# Designing a minibinder for a Thermogladius CopG-family protein

The target is a putative CopG-family transcriptional regulator from Thermogladius.

Target sequence: MKRRRFGISLPEELACELDRISREHGLDRSSVIATAVEKYVEGMSHYKNRHECLGVCIAVTEGEPNLRLEEFREVVVGYYHNHAKGLCLNIFVLRGDSNKVLELYYKLKKSSKKTVLVPLH

Starting binder: SAIEKIIRVMAERLGGLIDPDARPYEIIIEYDEEEEDYKIRATFRDDDDDSQVVVFVPKEEMERILAQ

The two are predicted to dock like this:
Amino acid sequence: MKRRRFGISLPEELACELDRISREHGLDRSSVIATAVEKYVEGMSHYKNRHECLGVCIAVTEGEPNLRLEEFREVVVGYYHNHAKGLCLNIFVLRGDSNKVLELYYKLKKSSKKTVLVPLH
Amino acid sequence: SAIEKIIRVMAERLGGLIDPDARPYEIIIEYDEEEEDYKIRATFRDDDDDSQVVVFVPKEEMERILAQ
């Protein structure tokens, strides 16, 4: 395996968390960083080219998401909303233009306590 | 019934997040003339849980669903 060396600088708190995770899981720091970078690169590569996207977006909100669902009808296969204990779980099953899917994700991310987008292909 | 067929389509689209045999507390069907599709919103209530499902169904697909 071809390897390339370079140094990085991290905020102190983040560096401490990295050390803790490495110790807990018996991993070296390079391995943890490589995994994190790989995940980030995969996310960026998915949206590098416009394509038909199949995926699921999950958002946890305190109320109704600040989103006009009709604006995204072309990519929403179905939308599920459940409200319990002061929080709402929102699940969007998505298929269509990747740019529109990403637009929906960022709109949700702005108003959500937690947002996850899982591209399936 | 028409409602039962619609609920089964919703259940299929959402991978089983709702029971295809569930009976909605409320269902609202709105037709959009410009888009030529239906917005269907069903509300389910089970004990202390409120769930809502929304799908958009093109006019032609709705006809197929109801013809089954």

Every structure and outcome here is a computer prediction, untested in the laboratory.

## Polar contacts and the first helix

Problem 1. Is R13E+E35R+K39R predicted to bind more strongly or more weakly than the starting binder?

Solution. More weakly. Binder Glu13, in the first helix, gains a salt bridge to target Arg95 but loses the hydrogen bond to target Val77's backbone. The binder's Arg35 puts positive charge beside target Arg73, and its Arg39 gives up lysine's salt bridge to target Glu70. These costs probably outweigh the new pairing.

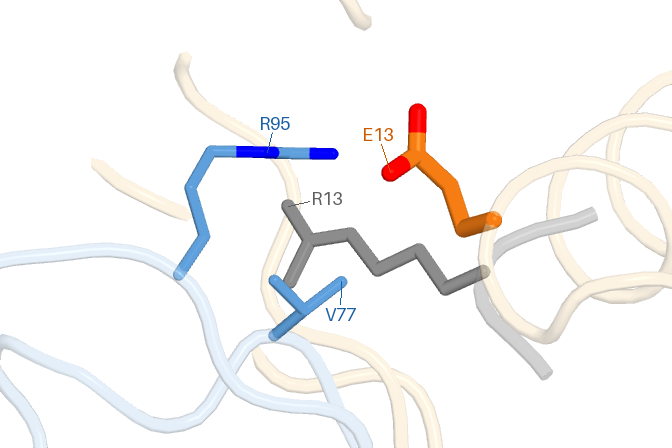
R13E near target Val77 and Arg95, with the old side chain gray, the new one orange and target residues blue. Each close-up shows one of several predicted models, with close polar atoms joined by dashes; the text counts only contacts that most of the models share.

Problem 2. Is D37A+S51D expected to hold the target as well as before?

Solution. No, far less well, and no reliable complex emerges. Alanine cannot keep binder Asp37's salt bridge to target Arg73, and aspartate adds charge where binder Ser51 hydrogen-bonds to target Tyr80 and Asn82. Either could be responsible.

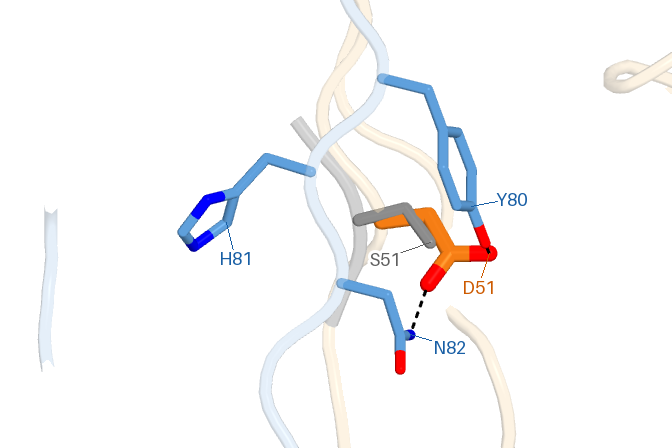
S51D beside target Tyr80, His81 and Asn82.

Problem 3. Does R13M+I18F+V54I help or hurt predicted binding?

Solution. It hurts greatly, leaving the binder's placement uncertain. Methionine lacks binder Arg13's hydrogen-bonding group. Larger side chains may also crowd the spots where binder Ile18 meets target Tyr80 and binder Val54 meets target Leu69 and Tyr79.

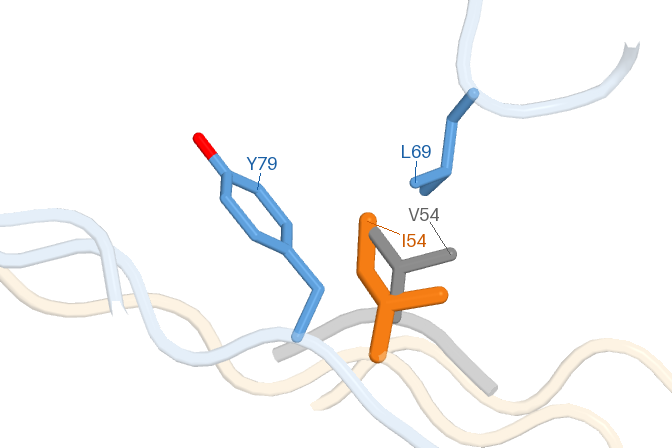
V54I beside target Leu69 and Tyr79.

## The paired strands

Problem 4. What would you anticipate for modelled binding with S51Y+V54T?

Solution. An improvement, making this the running best. Both mutations lie on the binder's third strand, which pairs with a target strand. Binder Tyr51 trades serine's hydrogen bonds for packing against target Tyr80 and Asn82. Binder Thr54, shaped like valine, still touches target Leu69 and Tyr79 and keeps its backbone bond to Tyr79. Binder Asp50 loses its bonds to target Asn82 and His83, so the contacts do not readily explain the gain.

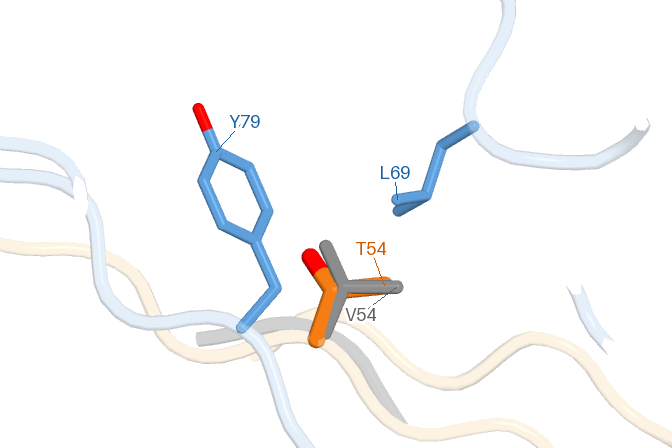
V54T beside target Leu69 and Tyr79.

Problem 5. How should L17G+D37Y+Q52F rank against the running best in predicted binding?

Solution. Far below, with no dependable bound structure. Glycine removes the binder loop side chain that rested on target Tyr80 and Ile91, and tyrosine removes binder Asp37's charge. The binder's Phe52 adds bulk where its backbone pairs with target His81.

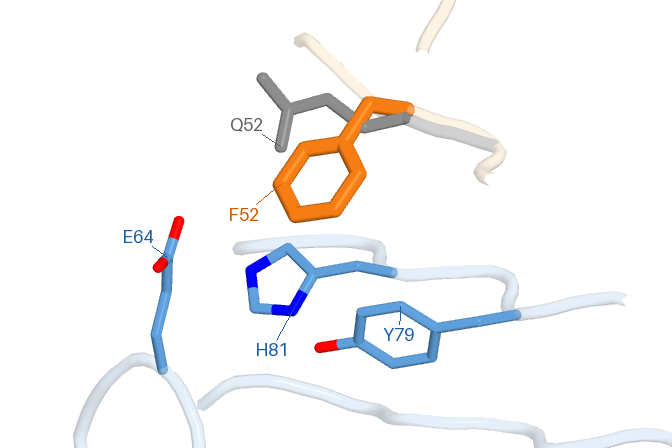
Q52F near target Glu64, Tyr79 and His81.

Problem 6. Is predicted binding lost with R13Y+Q52H+V55M?

Solution. Yes, it declines sharply. Binder Tyr13 still touches target Val77 but drops the hydrogen bond, a plausible cost, and binder Lys39 stops packing against target Glu70. The binder's His52 adds contact with target His81, while its Met55, like valine, only grazes the target.

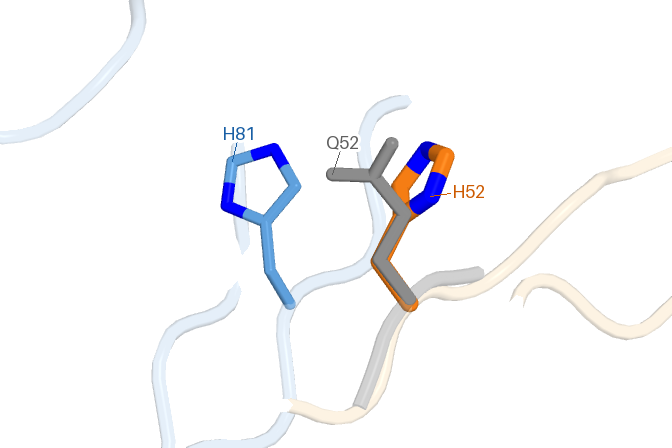
Q52H beside target His81.

## Around binder position 56

Problem 7. Is I18T+F56Y a stronger or weaker predicted binder than the running best?

Solution. Much weaker. Binder Phe56, on the third strand, lay against target Leu69, Glu70 and Arg73. Tyrosine hydrogen-bonds to Glu70 but leaves Leu69, as does binder Thr54. The binder's Thr18 meets target Tyr80, while its Leu17 pulls away. The new bond seems a poor exchange for nonpolar packing.

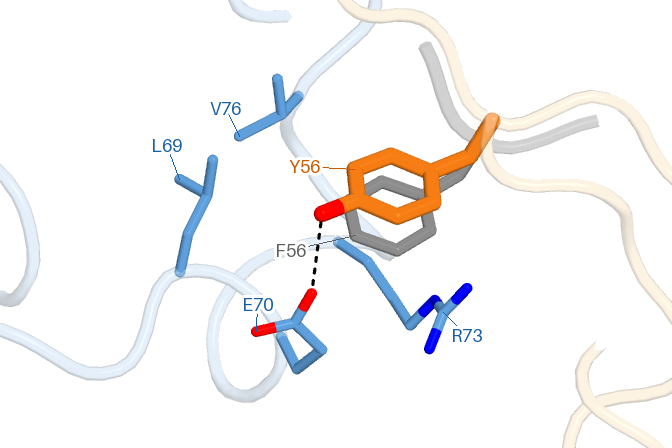
F56Y near target Leu69, Glu70, Arg73 and Val76.

Problem 8. Does E35V+D49M+F56L keep its modelled hold on the target?

Solution. No, it holds far less well and cannot be placed reliably. Leucine may be too small to replace binder Phe56's ring. However, valine also removes binder Glu35's charge beside target Arg73, and methionine replaces the peripheral binder Asp49.

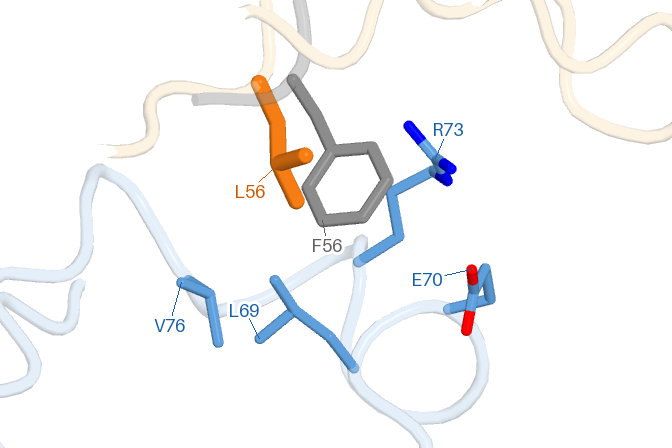
F56L near target Leu69, Glu70, Arg73 and Val76.

## Along the target's sheet

Problem 9. Does L14N+D49S+V55I hurt or help computed binding?

Solution. It hurts. Binder Leu14 reached from the helix to target Gly78 and Val93, which polar asparagine merely brushes. That loss probably outweighs binder Ser49's new hydrogen bond to target Asn82. Binder Ile55 stays marginal.

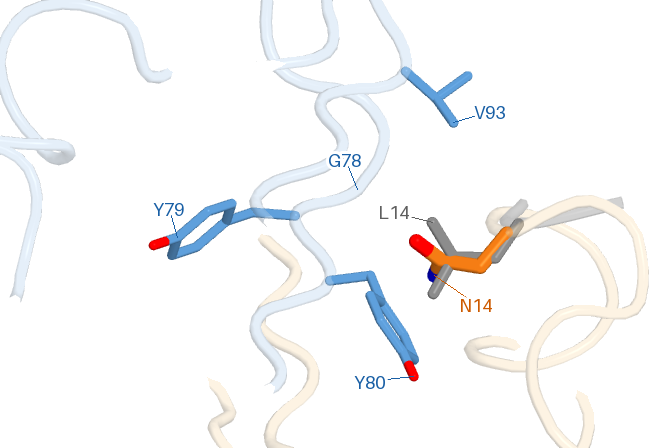
L14N near target Gly78, Tyr79, Tyr80 and Val93.

Problem 10. What binding outcome would you predict for R13Q+D49H+D50T?

Solution. A decline. Binder Gln13 keeps both the hydrogen bond and the packing with target Val77, while binder positions 49 and 50 remain loosely engaged near target Asn82. The contacts offer no clear explanation.

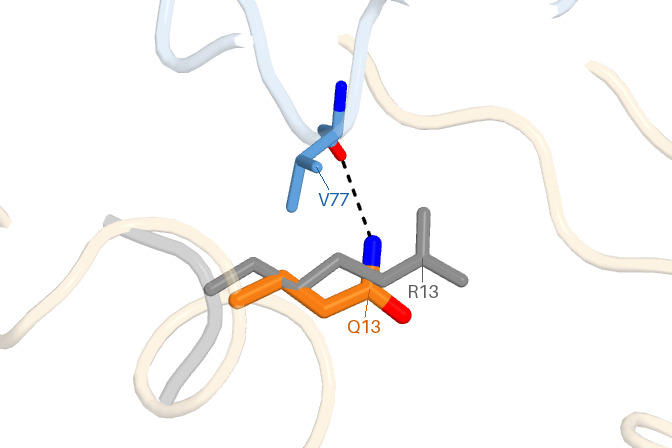
R13Q beside target Val77.

Problem 11. Where should D37E+Y51Q+T54S rank against the running best in modelled binding?

Solution. Far below. Binder Glu37 preserves the salt bridge to target Arg73, and binder Glu35 adds another. Binder Gln51 hydrogen-bonds to target Tyr80 but no longer rests on target Asn82. Binder Ser54, lacking threonine's methyl group, loses target Leu69. Reduced packing may matter more than the added polar bonds.

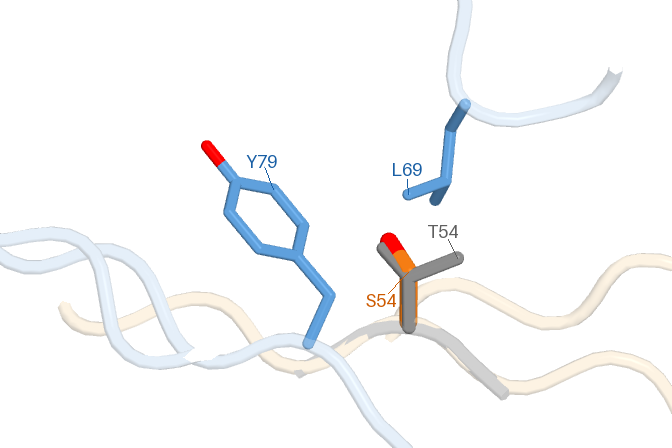
T54S beside target Leu69 and Tyr79.

Problem 12. Does D37Q+V53F+F56V lose predicted binding?

Solution. Yes, heavily, and no trustworthy complex forms. Neutral glutamine cannot make binder Asp37's salt bridge, and valine offers much less surface than binder Phe56, so both may loosen the hold on target Arg73. Binder Phe53 adds bulk where valine scarcely reached target Tyr79 and Tyr80.

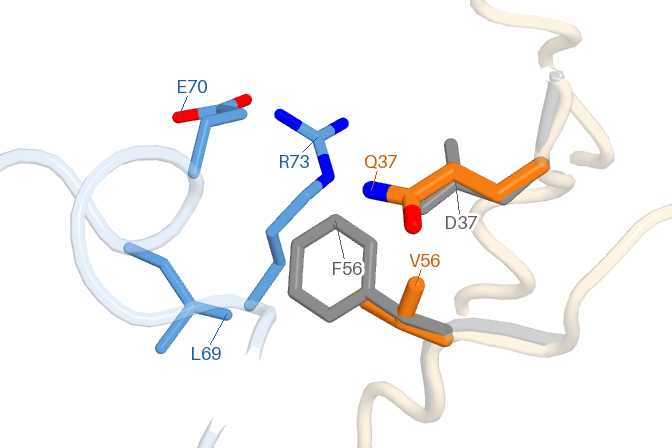
F56V and D37Q near target Leu69, Glu70 and Arg73, with the variant overlaid on the earlier design's pose.

## Beside target Tyr80 and Asn82

Problem 13. Is M10I+Y51S+I65V expected to bind more strongly or more weakly than the running best?

Solution. More weakly. Binder Ser51 regains its hydrogen bonds to target Tyr80 and Asn82 but gives up packing on Asn82. Binder positions 10 and 65, both helical, make no consistent target contact, though they could affect the fold. Serine alone cannot be blamed.

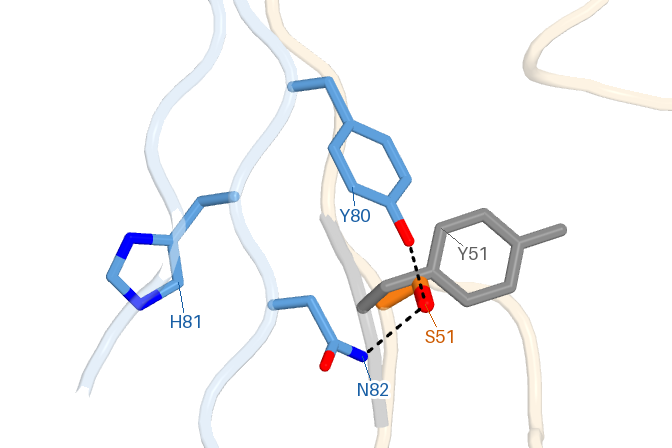
Y51S beside target Tyr80, His81 and Asn82.

Problem 14. Is D50E+Y51S+Q52S predicted to hold on as well as the running best?

Solution. Yes, and better, so it becomes the running best, carrying V54T forward. Binder Glu50 restores backbone pairing with target His83, and binder Asp49 gains a hydrogen bond to target Asn82. The binder's Ser51 packs against target Tyr80 and Asn82, and its Ser52 keeps the backbone bond to target His81. Longer strand pairing may explain the gain. Y51S also appeared in the previous round, so its context seems to matter.

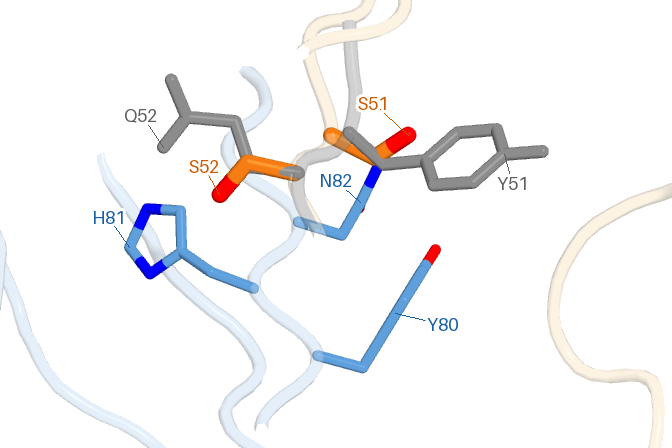
Y51S and Q52S beside target Tyr80, His81 and Asn82.

## Binder position 14 and the charged patch

Problem 15. Does L14N+D32F+T43S help or hurt expected binding?

Solution. It hurts. Binder Asn14 hydrogen-bonds to target Tyr79's backbone but abandons target Tyr80 and Val93, again suggesting that leucine's packing matters. Binder Phe32, on the first strand, swaps a salt bridge with target Arg73 for contact with target Glu70, although binder Glu35 picks up a bridge to Arg73. Binder Ser43 makes no lasting contact.

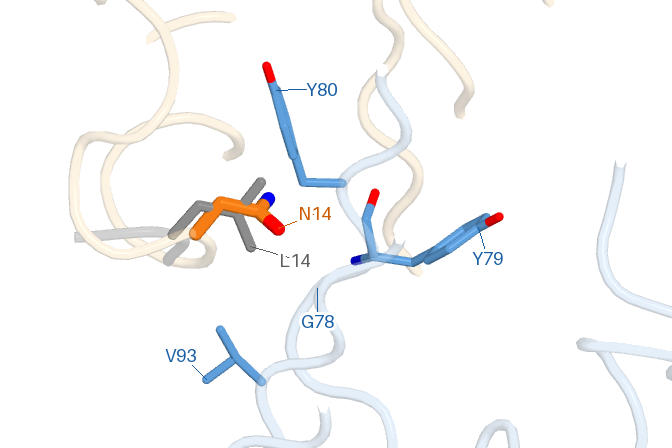
L14N near target Gly78, Tyr79, Tyr80 and Val93.

Problem 16. What would you anticipate for computed binding with R13Q+L14F+F56E?

Solution. A steep decline, with no credible bound arrangement. Glutamate replaces binder Phe56's ring with negative charge beside target Glu70, and phenylalanine may overfill binder Leu14's site. Binder Gln13 kept its contacts in round 10, though that variant also fell.

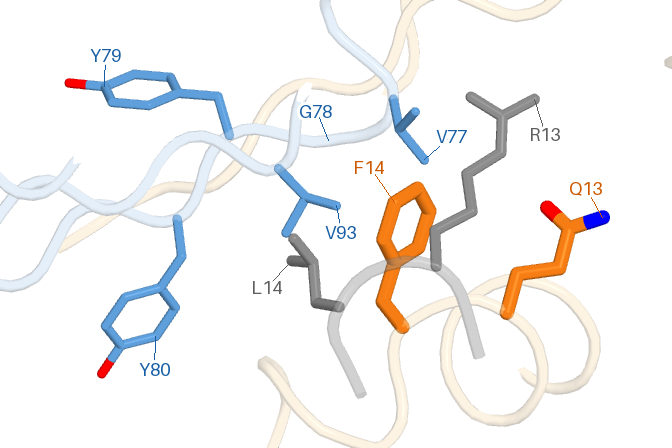
L14F and R13Q near target Val77, Gly78, Tyr79, Tyr80 and Val93, with the variant overlaid on the earlier design's pose.

## What this target wants

The overall best comes from round 14 and differs from the start by D50E+Q52S+V54T. It is predicted to bind far better than the starting binder, with a confidently modelled interface.

Final sequence: SAIEKIIRVMAERLGGLIDPDARPYEIIIEYDEEEEDYKIRATFRDDDDESSVTVFVPKEEMERILAQ

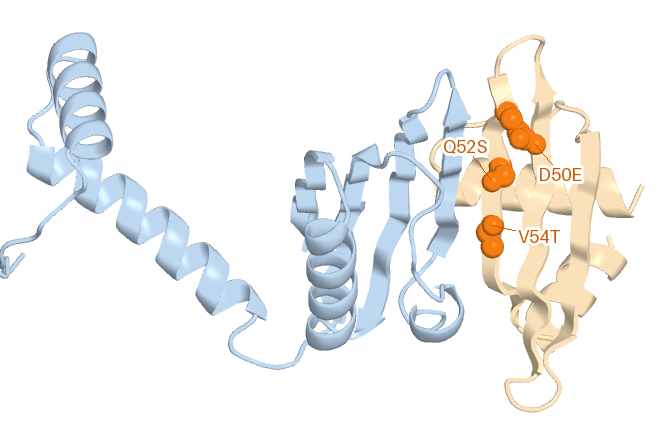
The final complex, with the target pale blue, the binder pale orange and side chains that differ from the start as orange spheres.

Every round combined mutations, so preferences at single positions are inferences. The predictions favor a binder strand whose backbone pairs with target Tyr79, His81 and His83, here through Thr54, Ser52 and Glu50. Binder position 54 suits a small branched side chain that reaches target Leu69, while position 51 accepts serine or tyrosine depending on context.

They also favor binder Phe56 against target Leu69, Glu70 and Arg73, and aliphatic binder residues at 14, 17 and 18 covering the patch around target Tyr80, Ile91 and Val93. Binder Arg13 bonds to target Val77's backbone. Charges should be complementary: binder Asp32 and Asp37 with target Arg73, binder Lys39 with target Glu70, and binder Arg41 with target Glu64.

The predictions argue against positive charge beside target Arg73, against replacing binder Arg13, Leu14, Asp37 or Phe56, and against trading nonpolar packing for an extra hydrogen bond.